Designing a minibinder against a RelE/ParE family toxin

The target, a bacterial type II toxin-antitoxin system toxin of the RelE/ParE family: MEVVFSQQAELDLEEIADTIAIDSAPAAIRFIQAIREHCARIGLTPLAYPARPELGLDIRCCVHQRYLILFQPGTTSVLVVRILHGSRDLLALFSID

The starting design, a 63-residue minibinder: SAEEKLEEFKREIKGEDNKERGIEKVFRMVEAIERSDLSEEEKKRFKRQVVRAAQPFFKRLSQ

Structure prediction before any mutation:
Amino acid sequence: MEVVFSQQAELDLEEIADTIAIDSAPAAIRFIQAIREHCARIGLTPLAYPARPELGLDIRCCVHQRYLILFQPGTTSVLVVRILHGSRDLLALFSID
Amino acid sequence: SAEEKLEEFKREIKGEDNKERGIEKVFRMVEAIERSDLSEEEKKRFKRQVVRAAQPFFKRLSQ
Repeated sequence: MEVVFSQQAELDLEEIADTIAIDSAPAAIRFIQAIREHCARIGLTPLAYPARPELGLDIRCCVHQRYLILFQPGTTSVLVVRILHGSRDLLALFSID
Repeated sequence: SAEEKLEEFKREIKGEDNKERGIEKVFRMVEAIERSDLSEEEKKRFKRQVVRAAQPFFKRLSQ
């Protein structure tokens, strides 16, 4: 199944990689490559990942190092909605504001 | 100049569709910045631009 990033998920990844690049550009590049490859694997078995209904209808979570990949399986594609540090208050971030 | 090489990299990576060639271009540009006579502050700034410019390339690979 195809995996598509939301606009906010692309911004999330850009911000994370930009932060890593402060200390190491090679590490930032490896992170971008690894997390996008991991997201592609979600598309192979999207329902194997735990549901997080408290965050939204059809939201599922995949762990990548210290980050959480939050996604919604669709009929033809998987939508990655956010990529967030695991220490973040997820309920506050998924508020309507 | 390092600025000219960075702008050339940005153009080349924008048009790159081959995974191995693209990754090689990215790391070569980082290495070239490291070996340059730029200040450490400028090296950090240029390398961050490489990372940012590489994002669309990695996005295309995942499609």

The site is mainly a helical face of the target. It presents a nonpolar stretch (A21, I22, A25, P26, A28, I29, I32), with acidic E10, E14 and D18 and polar Q33 and R36 nearby. The starting binder meets the nonpolar stretch with V26, F27 and V30 from helix 2 and with K47, V51, Q55 and F58 from helix 3. Binder R48 and R52 form salt bridges with target D18, binder K59 with target E10, and binder K19 with target E37.

All structures and binding effects described here are computed, not measured. Mutations are always in the binder, and each variant is compared with the baseline, the highest-ranking design up to that point.

1. I23V with K59Y ranks far lower than the starting design. Either side chain at binder position 23 only grazes target Q33. Tyrosine at 59 keeps the contact with target R36 and reaches F5, but gives up the salt bridge to E10. New contacts from binder R52, Q55 and S62 do not compensate. Position 59 changes more and is the likelier cause.

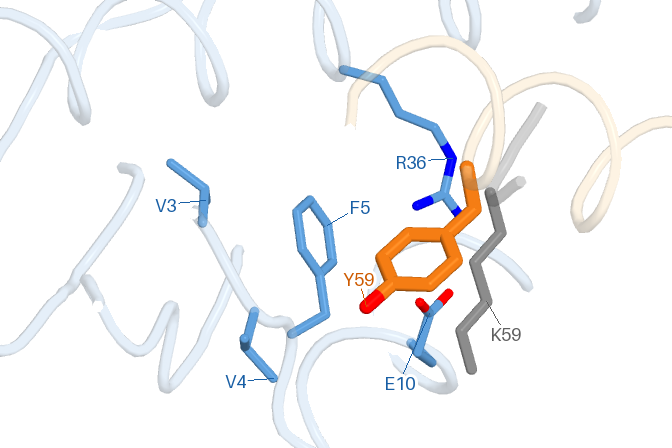
K59Y near target F5, E10 and R36, with the old side chain in gray, the new one in orange and target residues in blue. These views use one predicted model apiece and draw its polar contacts as dashes; only those that persist from model to model count as bonds in the text.

2. F27A with K59E is predicted to bind much worse, and no reliable pose emerges. Alanine lacks the ring that covered target P26 and I29, while glutamate would bring a negative charge toward target E10. Either could be damaging.

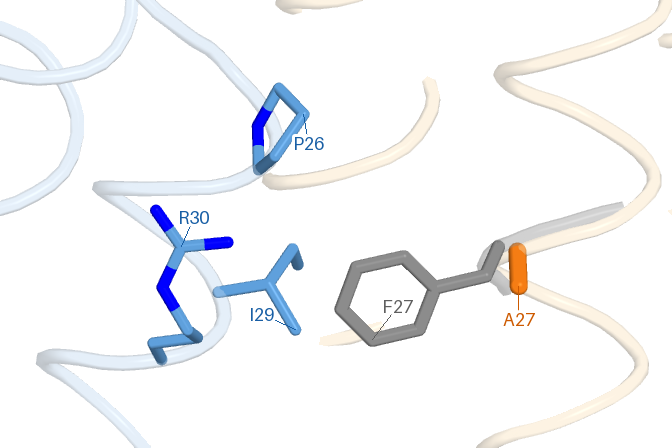
F27A with target P26, I29 and R30, the variant overlaid on the earlier design's pose.

3. F27Y with F58Y ranks far lower, leaving the binder's placement uncertain. The original rings lie against target P26 and I29 (from position 27) and I29, I32 and Q33 (from 58). Each mutation adds a hydroxyl, which may be costly to bury on this largely nonpolar surface.

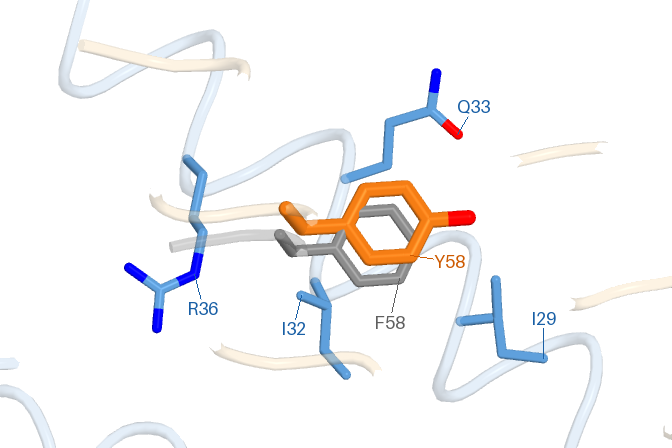
F58Y beside target I29, I32, Q33 and R36.

4. F27L with F58M is also predicted to bind much worse. Leucine still meets target P26, and methionine meets I32 and Q33, but neither reaches I29. Binder S62 gains a contact with target R36. Nonpolar character alone seems insufficient, so shape probably matters at one or both positions.

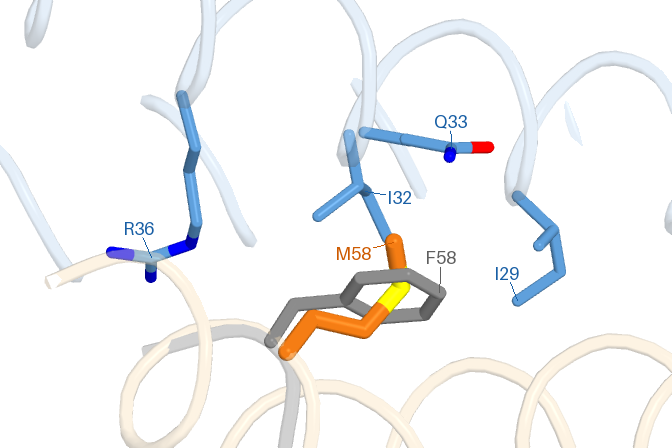
F58M among target I29, I32, Q33 and R36.

5. F58E with K59D falls far lower in the ranking and has no dependable pose. A charged group replaces the ring that lay on target I29 and I32, and an acid replaces the lysine paired with target E10. Lost nonpolar contact and charge repulsion are both plausible explanations.

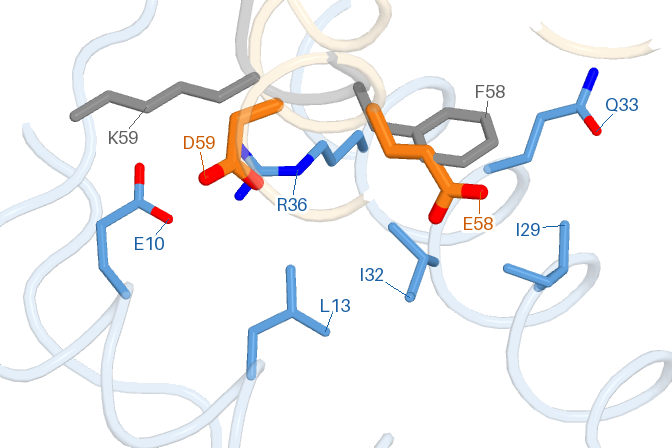
F58E and K59D overlaid on the earlier design's pose, with target E10, I29, I32 and R36.

6. With F27I and K59H, the design is predicted to bind much worse, and its position on the target is unresolved. Branched isoleucine may fit target P26 and I29 less well than a flat ring. Histidine, shorter than lysine and mostly neutral, is unlikely to preserve the salt bridge to target E10.

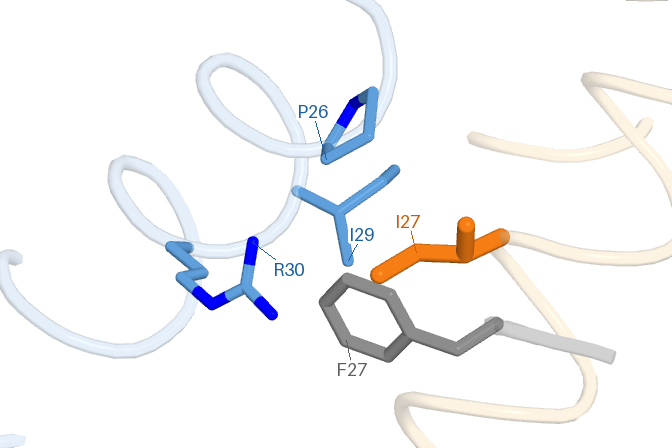
F27I near target P26, I29 and R30.

7. K19A with K59E ranks far lower. The mutations remove the salt bridges to target E37 and E10, and the binder is modelled in a different pose. There, binder A19 touches target V63, while binder E59 pairs with target R66 and hydrogen-bonds to S87. Contacts formed in a new pose need not make up for the original interface.

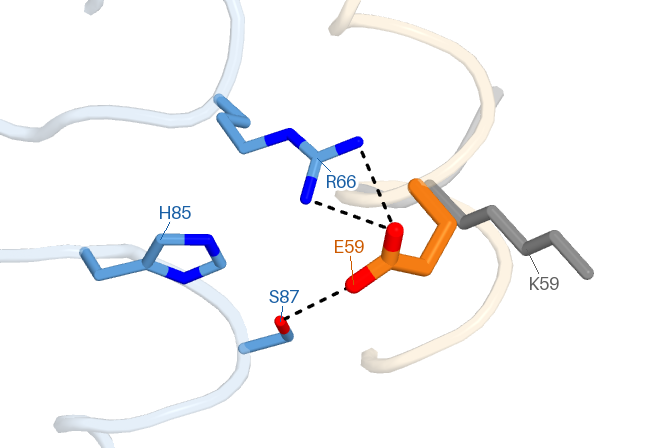
K59E with target R66, H85 and S87, the old binder overlaid on the new pose.

8. K44M ranks higher and becomes the baseline. Lysine at this helix 3 position only brushes target I22, whereas methionine settles against it. A flexible, uncharged side chain suits an isoleucine neighbor, and the gain probably comes from extending the nonpolar interface. As the only mutation, K44M can take the credit.

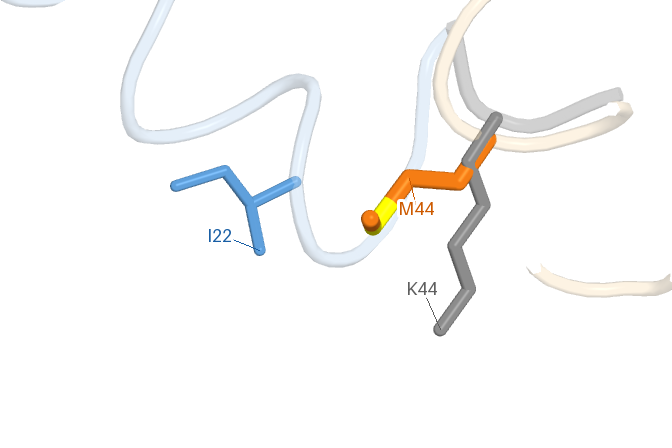
K44M next to target I22.

9. A2M with R48K is predicted to bind worse than the new baseline. Position 2, in binder helix 1, makes no lasting target contact with either residue. Arginine at 48 forms a salt bridge with target D18 and rests against A21 and I22, but lysine only skims D18 and I22. Contacts elsewhere are both gained and lost. The likely lesson is that a positive charge alone does not replace arginine's reach and broad guanidinium group.

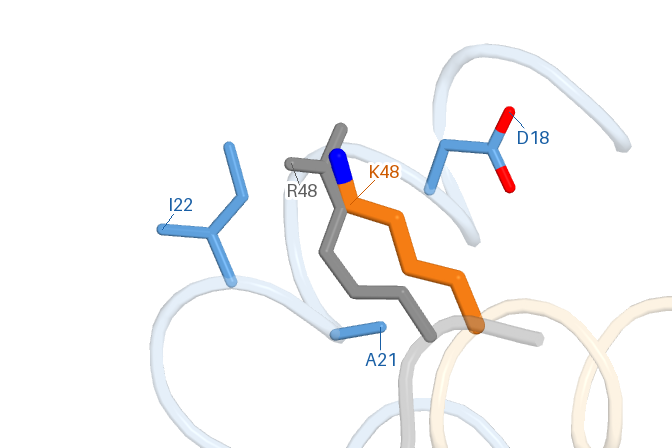
R48K beside target D18, A21 and I22.

10. I23F with K59E ranks far lower and yields no trustworthy pose. A bulky ring replaces an isoleucine that lightly touched target Q33, and an acid again replaces the lysine near target E10. Crowding is possible, but every variant with an acid at binder position 59 has fared badly, which suggests repulsion.

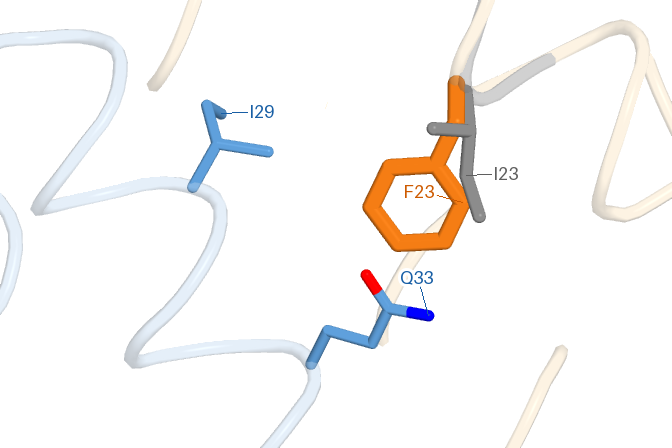
I23F near target I29 and Q33, the variant overlaid on the earlier design's pose.

11. P56A with F58L is predicted to bind better, and both mutations join K44M in the baseline. Leucine retains target I32 and Q33 but not I29. Binder K19 also loses its salt bridge, and binder R48 loses its contacts with target A21 and I22, so the contacts do not explain the gain. Position 56 has no persistent target contact, but replacing proline with alanine may steady helix 3. The two effects cannot be separated.

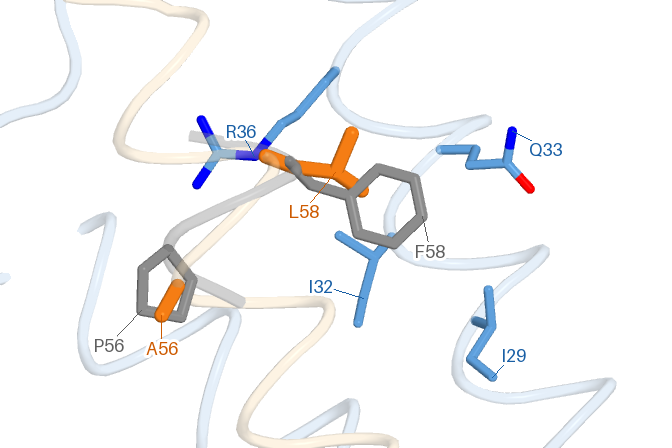
F58L and P56A, shown with target I29, I32, Q33 and R36.

12. R52H with K59S ranks higher, and the baseline takes both mutations. Histidine trades a salt bridge with target D18 for hydrogen bonds and close contact with both E14 and D18. Serine hydrogen-bonds to target E10, as binder Q55 now does too, although binder L58 loses contact with target I32. Compact hydrogen-bond donors appear to suit this acidic patch. Neither mutation is tested alone, but lysine at 59 is evidently dispensable in this setting.

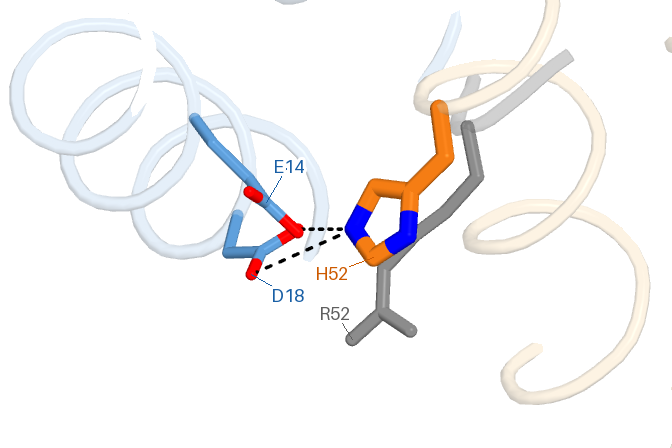
R52H beside target E14 and D18.

13. I23T with L58G is predicted to bind much worse. Threonine hydrogen-bonds to target Q33, but glycine gives up leucine's contact with that residue and merely grazes R36. Binder H52 loses target E14 and binder Q55 loses target I32, despite new contacts from binder K19 and A54. Glycine may both leave a gap and loosen helix 3, though threonine could share the blame.

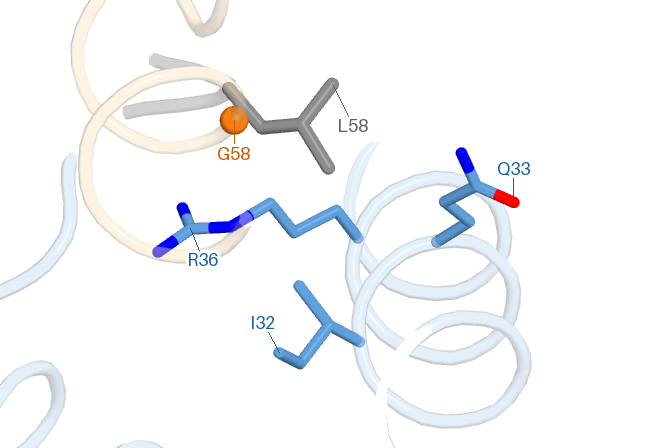
L58G with target I32, Q33 and R36.

14. F27W with R48K ranks far lower. Tryptophan keeps target P26 but touches R30 in place of I29. Lysine stays against target D18 without forming arginine's salt bridge. Both losses echo earlier variants, and either may account for the drop.

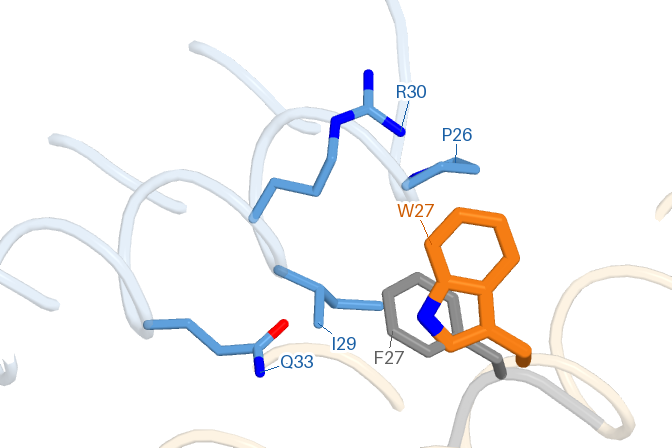
F27W among target P26, I29, R30 and Q33.

15. L58E alone is predicted to bind worse. Glutamate touches target I32 where leucine touched Q33, and binder Q55 loses its own contact with target I32. A carboxylate is probably a poor neighbor for this isoleucine, and it gains no salt bridge with nearby target R36.

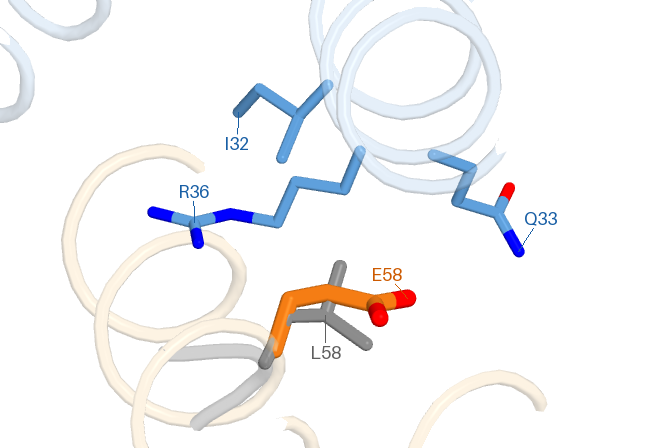
L58E near target I32, Q33 and R36.

16. N18D with Q55L ranks lower. Binder position 18 lies in a loop with no stable target contact. Leucine at 55 preserves glutamine's contacts with target L13, E14 and I32, and binder L58 regains target I32. However, leucine cannot make glutamine's hydrogen bonds to target E10 and to the backbone of E10 and E14. Their loss is the likelier cause.

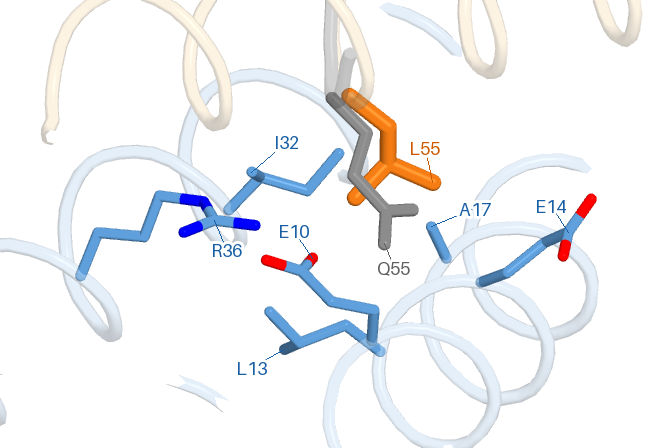
Q55L among target E10, L13, E14 and I32.

17. I23V ranks about level with the baseline and is not kept. Valine touches target Q33 just as isoleucine does, so the extra carbon seems to add little. This supports K59Y as the cause of the drop in variant 1, although the baseline has since changed.

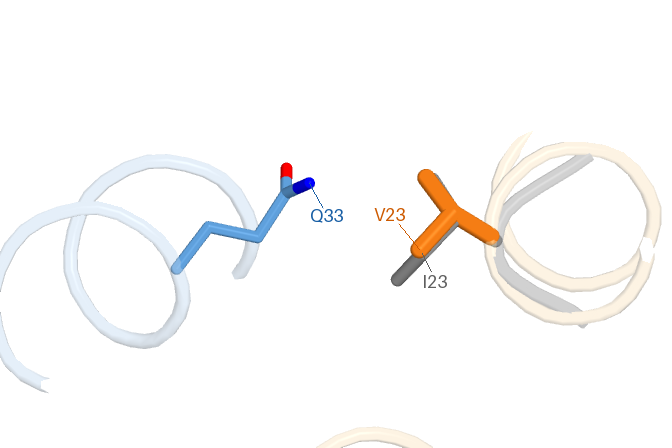
I23V next to target Q33.

18. F9L with I23V leaves predicted binding essentially unchanged, and the baseline stays. Position 9, in binder helix 1, does not engage the target consistently, and valine at 23 again meets target Q33. Added contacts from binder A54 to target I29 and from binder L58 to target I32 bring no clear benefit.

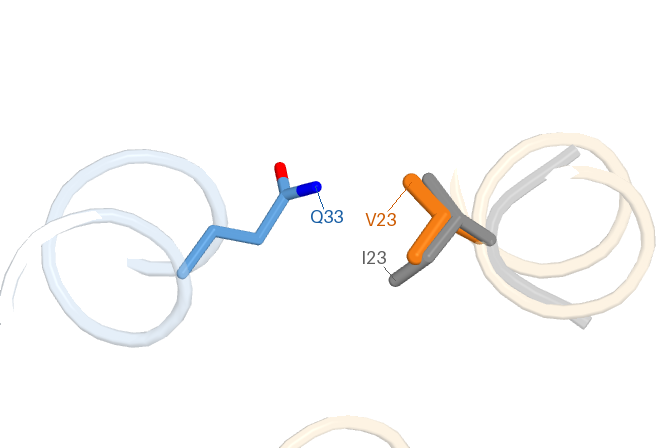
I23V beside target Q33.

The best design overall is variant 12, carrying K44M, R52H, P56A, F58L and K59S. It ranks far higher than the starting design, and its interface is predicted with confidence.

Its sequence is: SAEEKLEEFKREIKGEDNKERGIEKVFRMVEAIERSDLSEEEKMRFKRQVVHAAQAFLSRLSQ

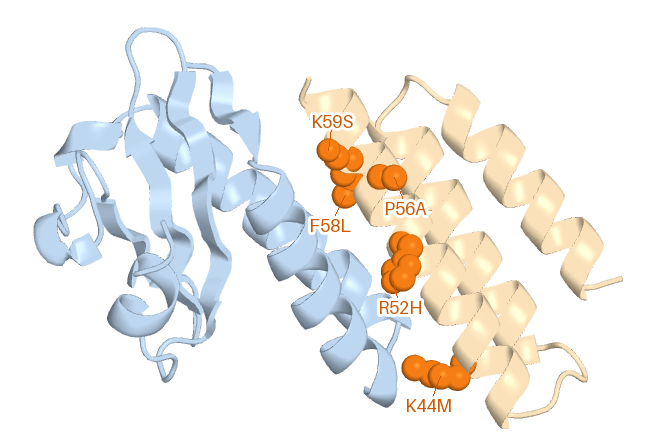
The final complex, with the target in pale blue, the binder in pale orange and side chains that differ from the start as orange spheres.

The predictions favor a binder that covers the target's nonpolar stretch closely. Binder V26, F27, V30 and V51, along with K47, carry the contacts to target A25, P26, A28 and I29, and methionine at 44 extends them to target I22. Phenylalanine is the safest choice at 27, since every replacement ranks far lower, though always alongside another mutation. Near target Q33, leucine serves at binder position 58, and either isoleucine or valine at 23.

Along the target's acidic edge, the predictions favor well-placed hydrogen-bond donors on helix 3: arginine at 48 for target D18, histidine at 52 for target E14 and D18, glutamine at 55 for target E10 and the adjoining backbone, and serine at 59 for target E10. Binder S62 adds a hydrogen bond to target R36, and alanine at 56 may support the helix.

The clearest choice to avoid is glutamate at binder position 58. Evidence from paired mutations also weighs against glycine there, acidic or aromatic residues at 59, lysine at 48 and leucine at 55.